Single substitutions in a nanobody directed at a fatty acid-binding protein

The target is fatty acid-binding protein type IV from Fasciolidae: MEAFVGKWKLDSYENVDAILNMLSFTDEEKEALLSNVVLELQIPKENTVKIHSNSNLFQQELVFPINEEFQTVSADGTSLRGIVEKISDTKVTYTQKHPILRVTATSEILNKANILTINFLGKKSTFKFQKI

The starting nanobody, numbered sequentially along its chain, is: QVQLQESGGGLVQSGGSLRLSCAASRNPYGPLSMGWYRQAPGNQRELVASILGKSIINYVDSVKGRFTISRDIAENTVYLQMNSLNPEDTAVYYCKGHRGLFFDGDDYWGKGTQVTVSS

This is the structural model for those sequences.
Amino acid sequence: MEAFVGKWKLDSYENVDAILNMLSFTDEEKEALLSNVVLELQIPKENTVKIHSNSNLFQQELVFPINEEFQTVSADGTSLRGIVEKISDTKVTYTQKHPILRVTATSEILNKANILTINFLGKKSTFKFQKI
Amino acid sequence: QVQLQESGGGLVQSGGSLRLSCAASRNPYGPLSMGWYRQAPGNQRELVASILGKSIINYVDSVKGRFTISRDIAENTVYLQMNSLNPEDTAVYYCKGHRGLFFDGDDYWGKGTQVTVSS
């Protein structure tokens, strides 16, 4: 997880409209979501991750364990269980346990970039972050 | 702050229909999802229907085929058409808005509207 620690700025993205159109984002909301995006990842204690994320649309702070299920919410606000699993020192996966609206994601560090891939309802979006 | 204004509750006979409405007052960014929860006396508040974006919909099994959720994105308004009502549908119905992506966000709740179904 040490490779993920630090501040990451969104550099580029691919196929974002595939998911955002399903969520009925306006053009203004899409621009705000994708503008000035910074993630700060910290490890405050063993097996615990803290992420602070900012964009022009909203700001979030998340604290979750690694390799252990935790309570979270789906995009529709339904309470559910998720898990972040460490695959390697440079790769993690996220899975929500939802019967219909299951989200999965993969974050992998390749060539000093953090590549986030999100899968939702059969659509795939990719986000590339650079360390700052 | 997001405020939710509900309307359309009331008393109806078994087999009847009601249409609930809920408008979100916040501008320019409304909730990403909206939905309806209900609470009968002595029970926990439970999901009835939710809509994410314009068309990603979830219903509790007991209302499928009888209730229809819909949304007007431009007006930041969600509707619940309730048909074939029965006494077990009697509850306070709460509008919920949710703003966040995937594993976090803020919840916004209306004050609730009473729906009473007489036999």
């Amino acid at each position: 997880m040490e490779a993920f620690v630090g501040k990451w700025k969104l550099d580029s993205y691919e196929n974002v409209d595939a998911i955002l159109n399903m969520l009925s984002f306006t053009d203004e909301e899409k621009e705000a979501l994708l503008s000035n995006v910074v993630l700060e990842l910290q490890i405050p204690k063993e097996n615990t991750v803290k992420i602070h994320s900012n964009s022009n649309l909203f700001q979030q702070e998340l604290v979750f364990p690694i390799n252990e299920e935790f309570q979270t919410v789906s995009a529709d606000g339904t309470s559910l269980r998720g898990i972040v699993e460490k695959i390697s020192d440079t790769k993690v996966t996220y899975t929500q346990k939802h019967p219909i609206l299951r989200v999965t994601a993969t974050s992998e560090i390749l060539n000093k970039a953090n590549i986030l891939t999100i899968n939702f309802l059969g659509k795939k979006s990719t986000f590339k972050f650079q360390k700052i | 702050q997001v405020q939710l204004q509900e309307s359309g509750g009331g008393l109806v006979q078994s087999g009847g229909s009601l249409r609930l409405s809920c408008a979100a007052s916040r501008n320019p960014y409304g909730p990403l999802s909206m939905g309806w929860y209900r609470q009968a006396p002595g029970n926990q508040r439970e999901l009835v229907a939710s809509i994410l974006g314009k068309s990603i919909i979830n219903y509790v099994d007991s209302v499928k085929g009888r209730f229809t959720i819909s949304r007007d994105i431009a007006e930041n308004t969600v509707y619940l058409q309730m048909n074939s009502l029965n006494p077990e549908d009697t509850a306070v119905y709460y509008c919920k808005g949710h703003r966040g992506l995937f594993f976090d966000g803020d919840d916004y709740w209306g004050k609730g509207t009473q729906v009473t179904v007489s036999s």

All structures and effects on binding described here are computational judgements drawn from a predicted interface, and none is measured.

The first variant carries Leu101Phe in the binder's CDR3, where leucine rests against target Leu33 and Phe58. What the substitution produces is essentially unaltered predicted binding, so the starting design remains the baseline. The ring additionally reaches target Leu20, Leu23 and Phe25, but binder Ser50 loses its hydrogen bond to target Asp76, perhaps offsetting the extra packing.

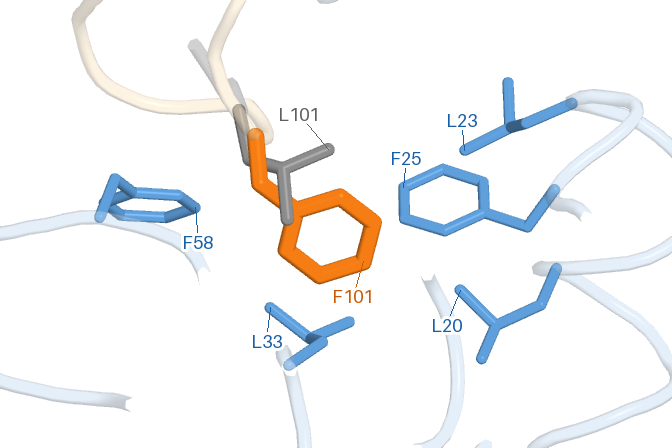
Leu101Phe, with the old side chain gray, the new one orange, and target Leu20, Leu23, Phe25, Leu33 and Phe58 blue. Only one of the repeated predictions is pictured each time, with dashes for its possible hydrogen bonds; the text follows the consensus of the predictions, so the two can differ.

Gly53Val replaces a CDR2 glycine that grazes target Leu23 and Ser24. As a result, much predicted affinity is lost. The variant cannot be placed on the target with confidence, so crowding or backbone strain from the branched side chain is only a conjecture.

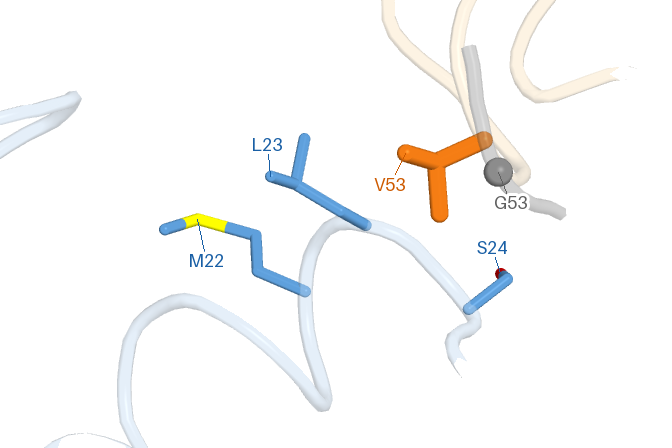
Gly53Val beside target Met22, Leu23 and Ser24.

Asp104Tyr alters a CDR3 residue lying against target Leu62. In the model, this variant looks like neither a better nor a worse binder than the baseline, and it is not retained. Tyrosine keeps that contact and adds target Gln60, apparently to little effect.

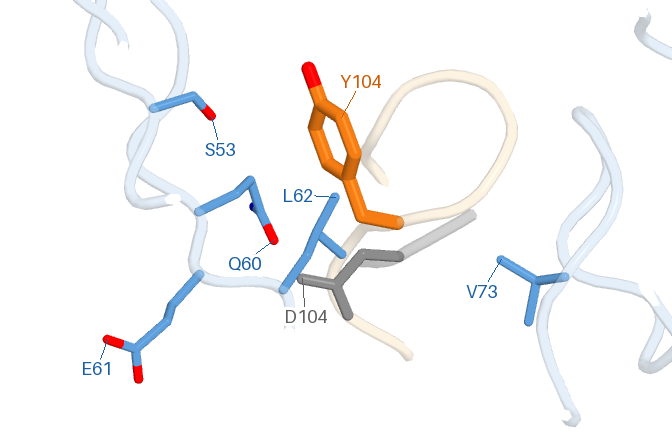
Asp104Tyr with target Gln60, Glu61, Leu62 and Val73.

Pro28Asn changes a CDR1 residue with no stable target contact. Binding is predicted to persist unchanged, and the baseline stands. Asparagine is similarly disengaged, which probably explains the indifference.

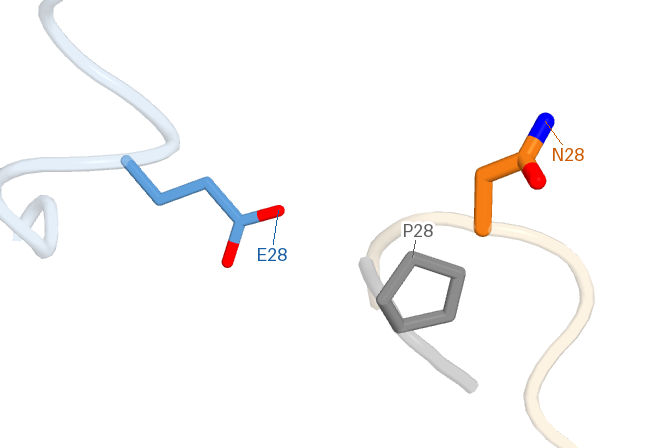
Pro28Asn near target Glu28.

Tyr29Phe removes the hydroxyl from a CDR1 ring that meets target Glu28, Glu29 and Leu57. What it produces is tighter predicted binding, and the variant becomes the baseline. The less polar ring also reaches Ala32 on a target helix, and binder Ser33 gains a hydrogen bond to the target Ala75 backbone. Some CDR2 contacts lapse, so the benefit may reflect a resettling of the interface more than the missing hydroxyl itself.

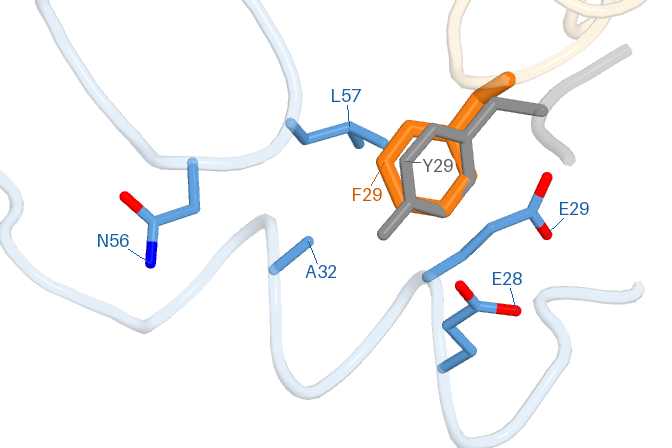
Tyr29Phe among target Glu28, Glu29, Ala32 and Leu57.

Phe103Gly removes a CDR3 side chain that lies against target Leu62 and Tyr94. As a result, predicted affinity is gained, and the substitution joins Tyr29Phe in the baseline. Glycine forms a main-chain hydrogen bond with target Val73, while the backbone of binder Phe102 switches partners from target Gln96 to Gln60. A smaller, more flexible residue plausibly lets the loop settle along the target's strands, outweighing the lost hydrophobic packing.

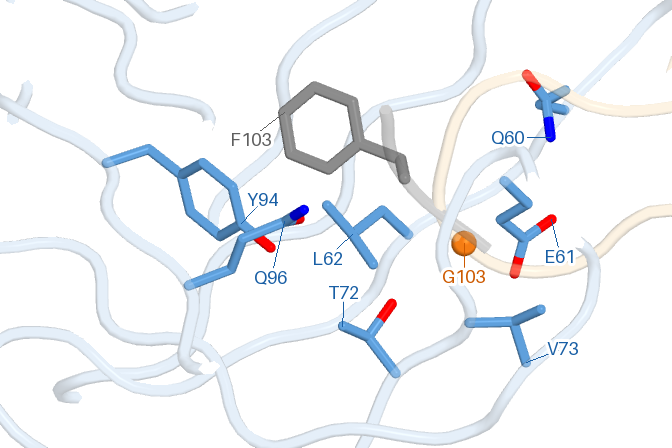
Phe103Gly with target Gln60, Leu62, Val73 and Tyr94.

Gly105Arg puts a long, charged side chain at a CDR3 position that only brushes target Gln60. The modelled variant looks like a worse binder than the baseline. Arginine finds no lasting partner, and the backbone of binder Leu101 loses its hydrogen bond to target Gln60, suggesting a disturbed loop.

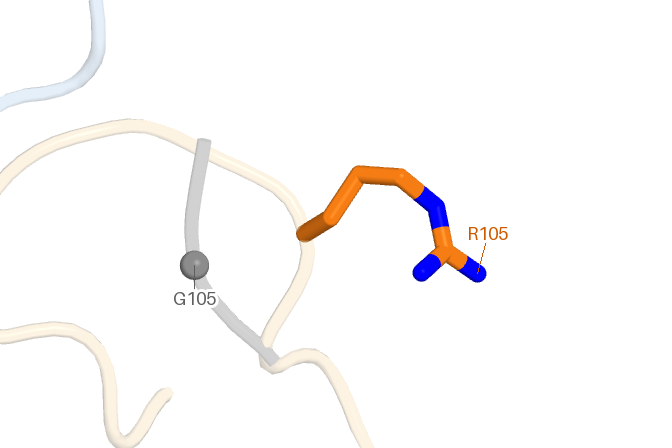
Gly105Arg, with the old binder laid onto the new pose and no target residue close enough to draw.

Asp104Gly trims a CDR3 residue whose backbone now hydrogen-bonds to target Gln60 and Glu61. Binding is expected to stay about the same, and aspartate is kept. Glycine makes only glancing contacts, but the backbone of binder Phe102 exchanges target Gln60 for Tyr94 and Gln96, so one set of bonds may compensate for another.

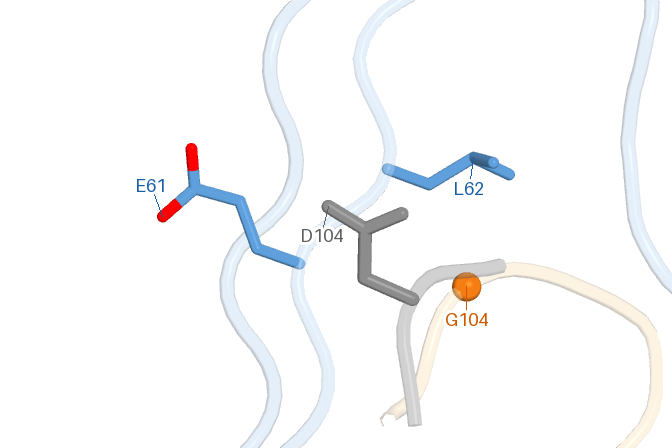
Asp104Gly beside target Glu61 and Leu62.

Asn58Glu introduces a negative charge in CDR2, where asparagine touches target Ile100. What it produces is far weaker predicted binding. The glutamate lies close to target Asp76, and CDR3 loses hydrogen bonds to target Leu57 and Gln60. Repulsion between the two carboxylates is the likely cause.

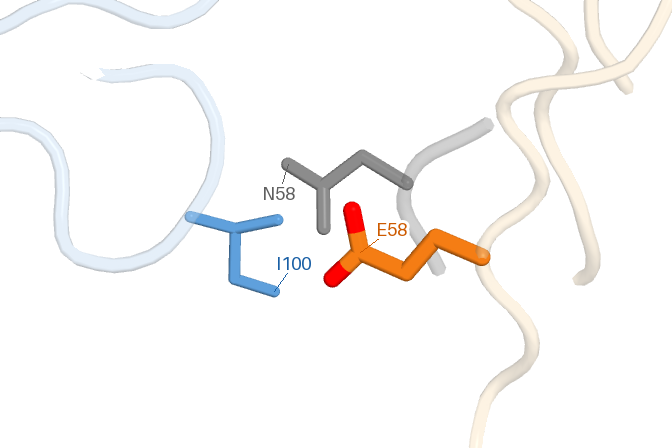
Asn58Glu next to target Ile100.

Phe29Tyr restores the hydroxyl to the CDR1 ring that contacts target Glu28, Glu29, Ala32 and Leu57. Predicted affinity is neither gained nor lost, and phenylalanine stays. Tyrosine gives up target Ala32, while binder Arg99 gains contact with target Phe58. The earlier advantage of phenylalanine thus seems to depend on the rest of the binder.

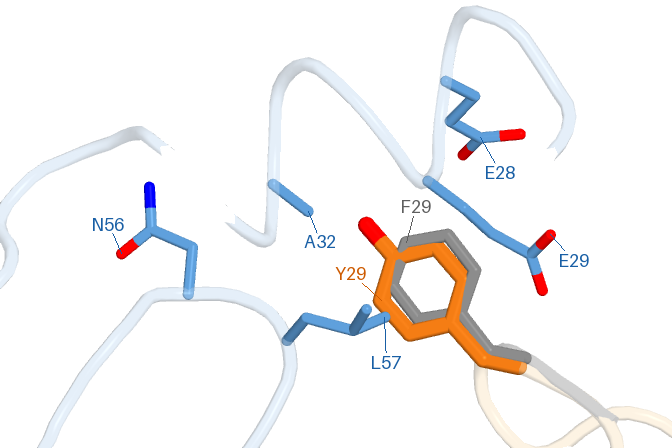
Phe29Tyr among target Glu28, Glu29, Ala32 and Leu57.

Phe29Val exchanges the same ring, with the same partners, for a short branched side chain. In the model, this variant looks like a much worse binder than the baseline. Valine scarcely reaches target Glu29, and CDR3 hydrogen bonds to target Leu57 and Gln60 disappear. Hydrophobicity alone appears insufficient without the reach and broad face of an aromatic ring.

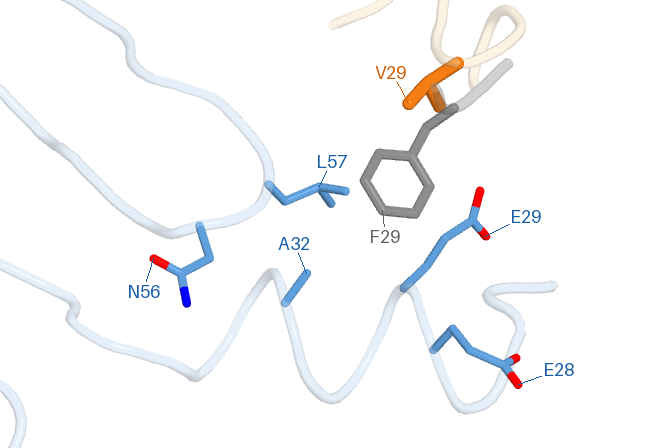
Phe29Val with target Glu28, Glu29, Ala32 and Leu57.

His98Gln replaces a CDR3 histidine that sits against target Gly77. Binding is predicted to deteriorate sharply. Glutamine hydrogen-bonds to the backbone of target Ser74 and Ala75, but binder Ser33 loses its bond to the target Asp76 backbone, and CDR2 parts from target Ile100 and Leu121. The new bonds may come at the expense of a fit that the histidine ring supports.

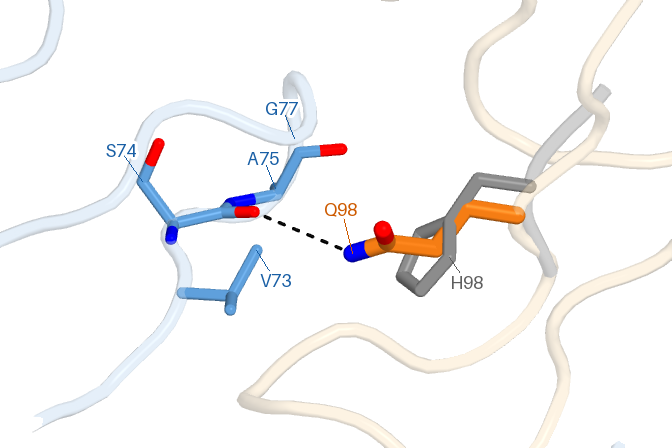
His98Gln beside target Val73, Ser74, Ala75 and Gly77.

Phe102Leu changes a CDR3 residue whose backbone hydrogen-bonds to target Gln60. What it produces is tighter predicted binding, and it is carried into the baseline. The leucine backbone bonds to target Tyr94 and Gln96 as well as Gln60, although binder Arg99 loses its bond to target Leu57. With Asp104Gly, those added bonds come at the cost of the one to Gln60; the smaller side chain may allow all of them together.

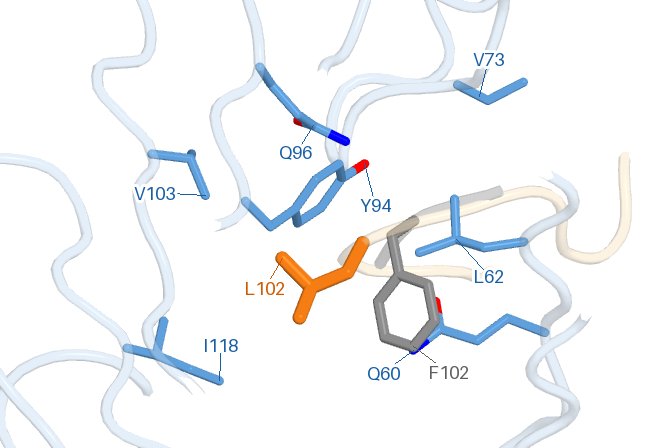
Phe102Leu with target Gln60, Tyr94, Gln96, Val103 and Ile118.

Gly100Leu adds bulk at a CDR3 position in light contact with target Phe58, Gln60 and Ala75. As a result, predicted affinity is lost. Leucine settles against target Phe58 and Gln60, but binder Leu101 loses its own contact with that phenylalanine, and binder Ser33 loses its bond to target Asp76. The new side chain seems to displace a useful neighbor.

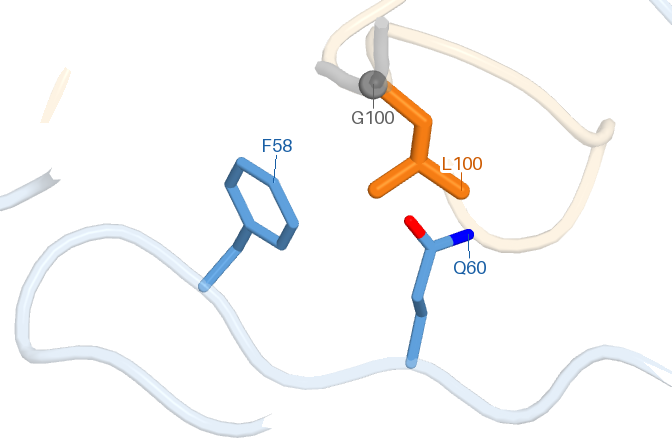
Gly100Leu beside target Phe58 and Gln60.

Arg99Tyr replaces a CDR3 arginine that skims target Leu57 and Phe58. The modelled variant looks like a far worse binder than the baseline. Tyrosine makes no stable target contact, and binder Leu101 loses its backbone bond to target Gln60. Arginine's sparse contacts do not explain so large an effect, though it may help shape the loop.

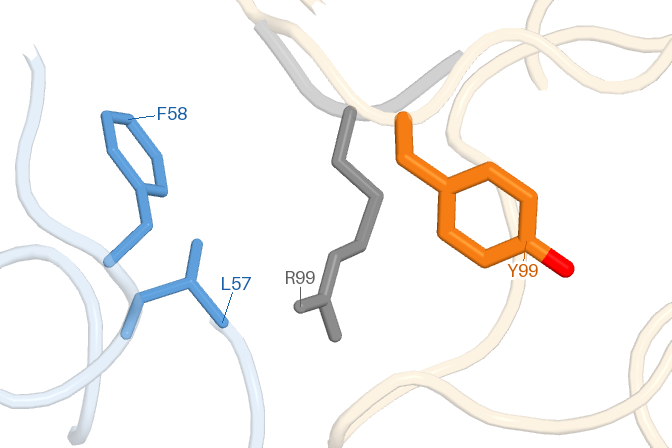
Arg99Tyr near target Leu57 and Phe58.

Leu52Phe enlarges a CDR2 residue nestled among target Leu23, Ala75, Asp76 and Leu101. Binding is expected to deteriorate greatly. The ring keeps these partners and adds target Phe120, but binder Ser33 and Lys54 lose their hydrogen bonds to target Ala75 and Ser24, respectively. The extra volume probably pushes neighboring parts of the interface apart.

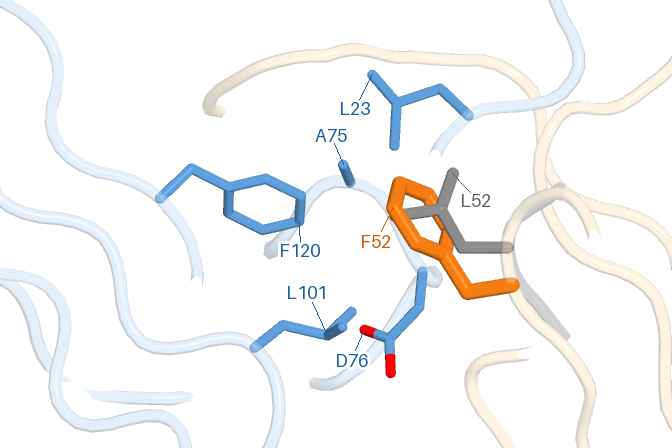
Leu52Phe among target Leu23, Ala75, Asp76, Leu101 and Phe120.

Gly103Phe returns a ring to the CDR3 position whose backbone now bonds to target Gln60. What it produces is far weaker predicted binding. Phenylalanine again meets target Leu62 and Tyr94, and its backbone bonds to target Thr72, but binder Leu102 loses its bond to target Gln60 and CDR2 loses contacts with target Ile100 and Leu101. This supports the inference that the ring hinders the seating of the loop.

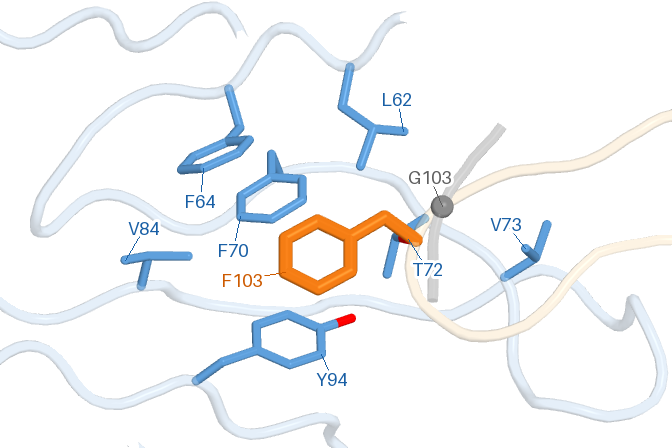
Gly103Phe with target Leu62, Thr72, Val73 and Tyr94.

The best design overall combines Tyr29Phe, Phe102Leu and Phe103Gly. Its interface is modelled with confidence, and it is predicted to bind far better than the starting nanobody. Its sequence is: QVQLQESGGGLVQSGGSLRLSCAASRNPFGPLSMGWYRQAPGNQRELVASILGKSIINYVDSVKGRFTISRDIAENTVYLQMNSLNPEDTAVYYCKGHRGLLGDGDDYWGKGTQVTVSS

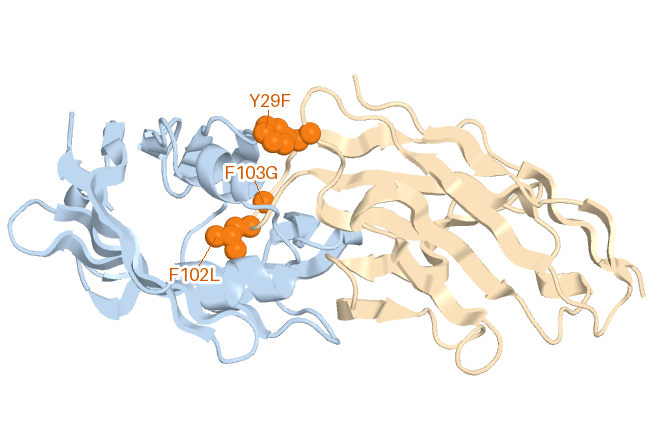
The final complex, with the target pale blue, the binder pale orange and the side chains that differ from the start as orange spheres.

Against this target, the predictions favor a CDR3 that engages largely through its backbone, with binder residues 101 to 104 hydrogen-bonding to target Gln60, Glu61, Ala75, Tyr94 and Gln96. Leucine at binder position 102 and glycine at 103 suit this arrangement, whereas position 101 accepts leucine or phenylalanine and 104 tolerates very different residues. The predictions also favor an aromatic ring at binder position 29 against the target helix and a hydrophobic side chain of leucine's size at 52. The target segment from Ala75 to Gly77 is held by polar binder residues, with Ser33, Ser50 and Lys96 supplying hydrogen bonds and His98 its ring.

In the binder, the predictions disfavor a negative charge at position 58, close to target Asp76, tyrosine in place of Arg99, and bulky replacements for the glycines at 53, 100, 103 and 105. Larger side chains often add local contacts without improving predicted binding, and the favored designs are those that appear to leave the loops room to form their backbone hydrogen bonds.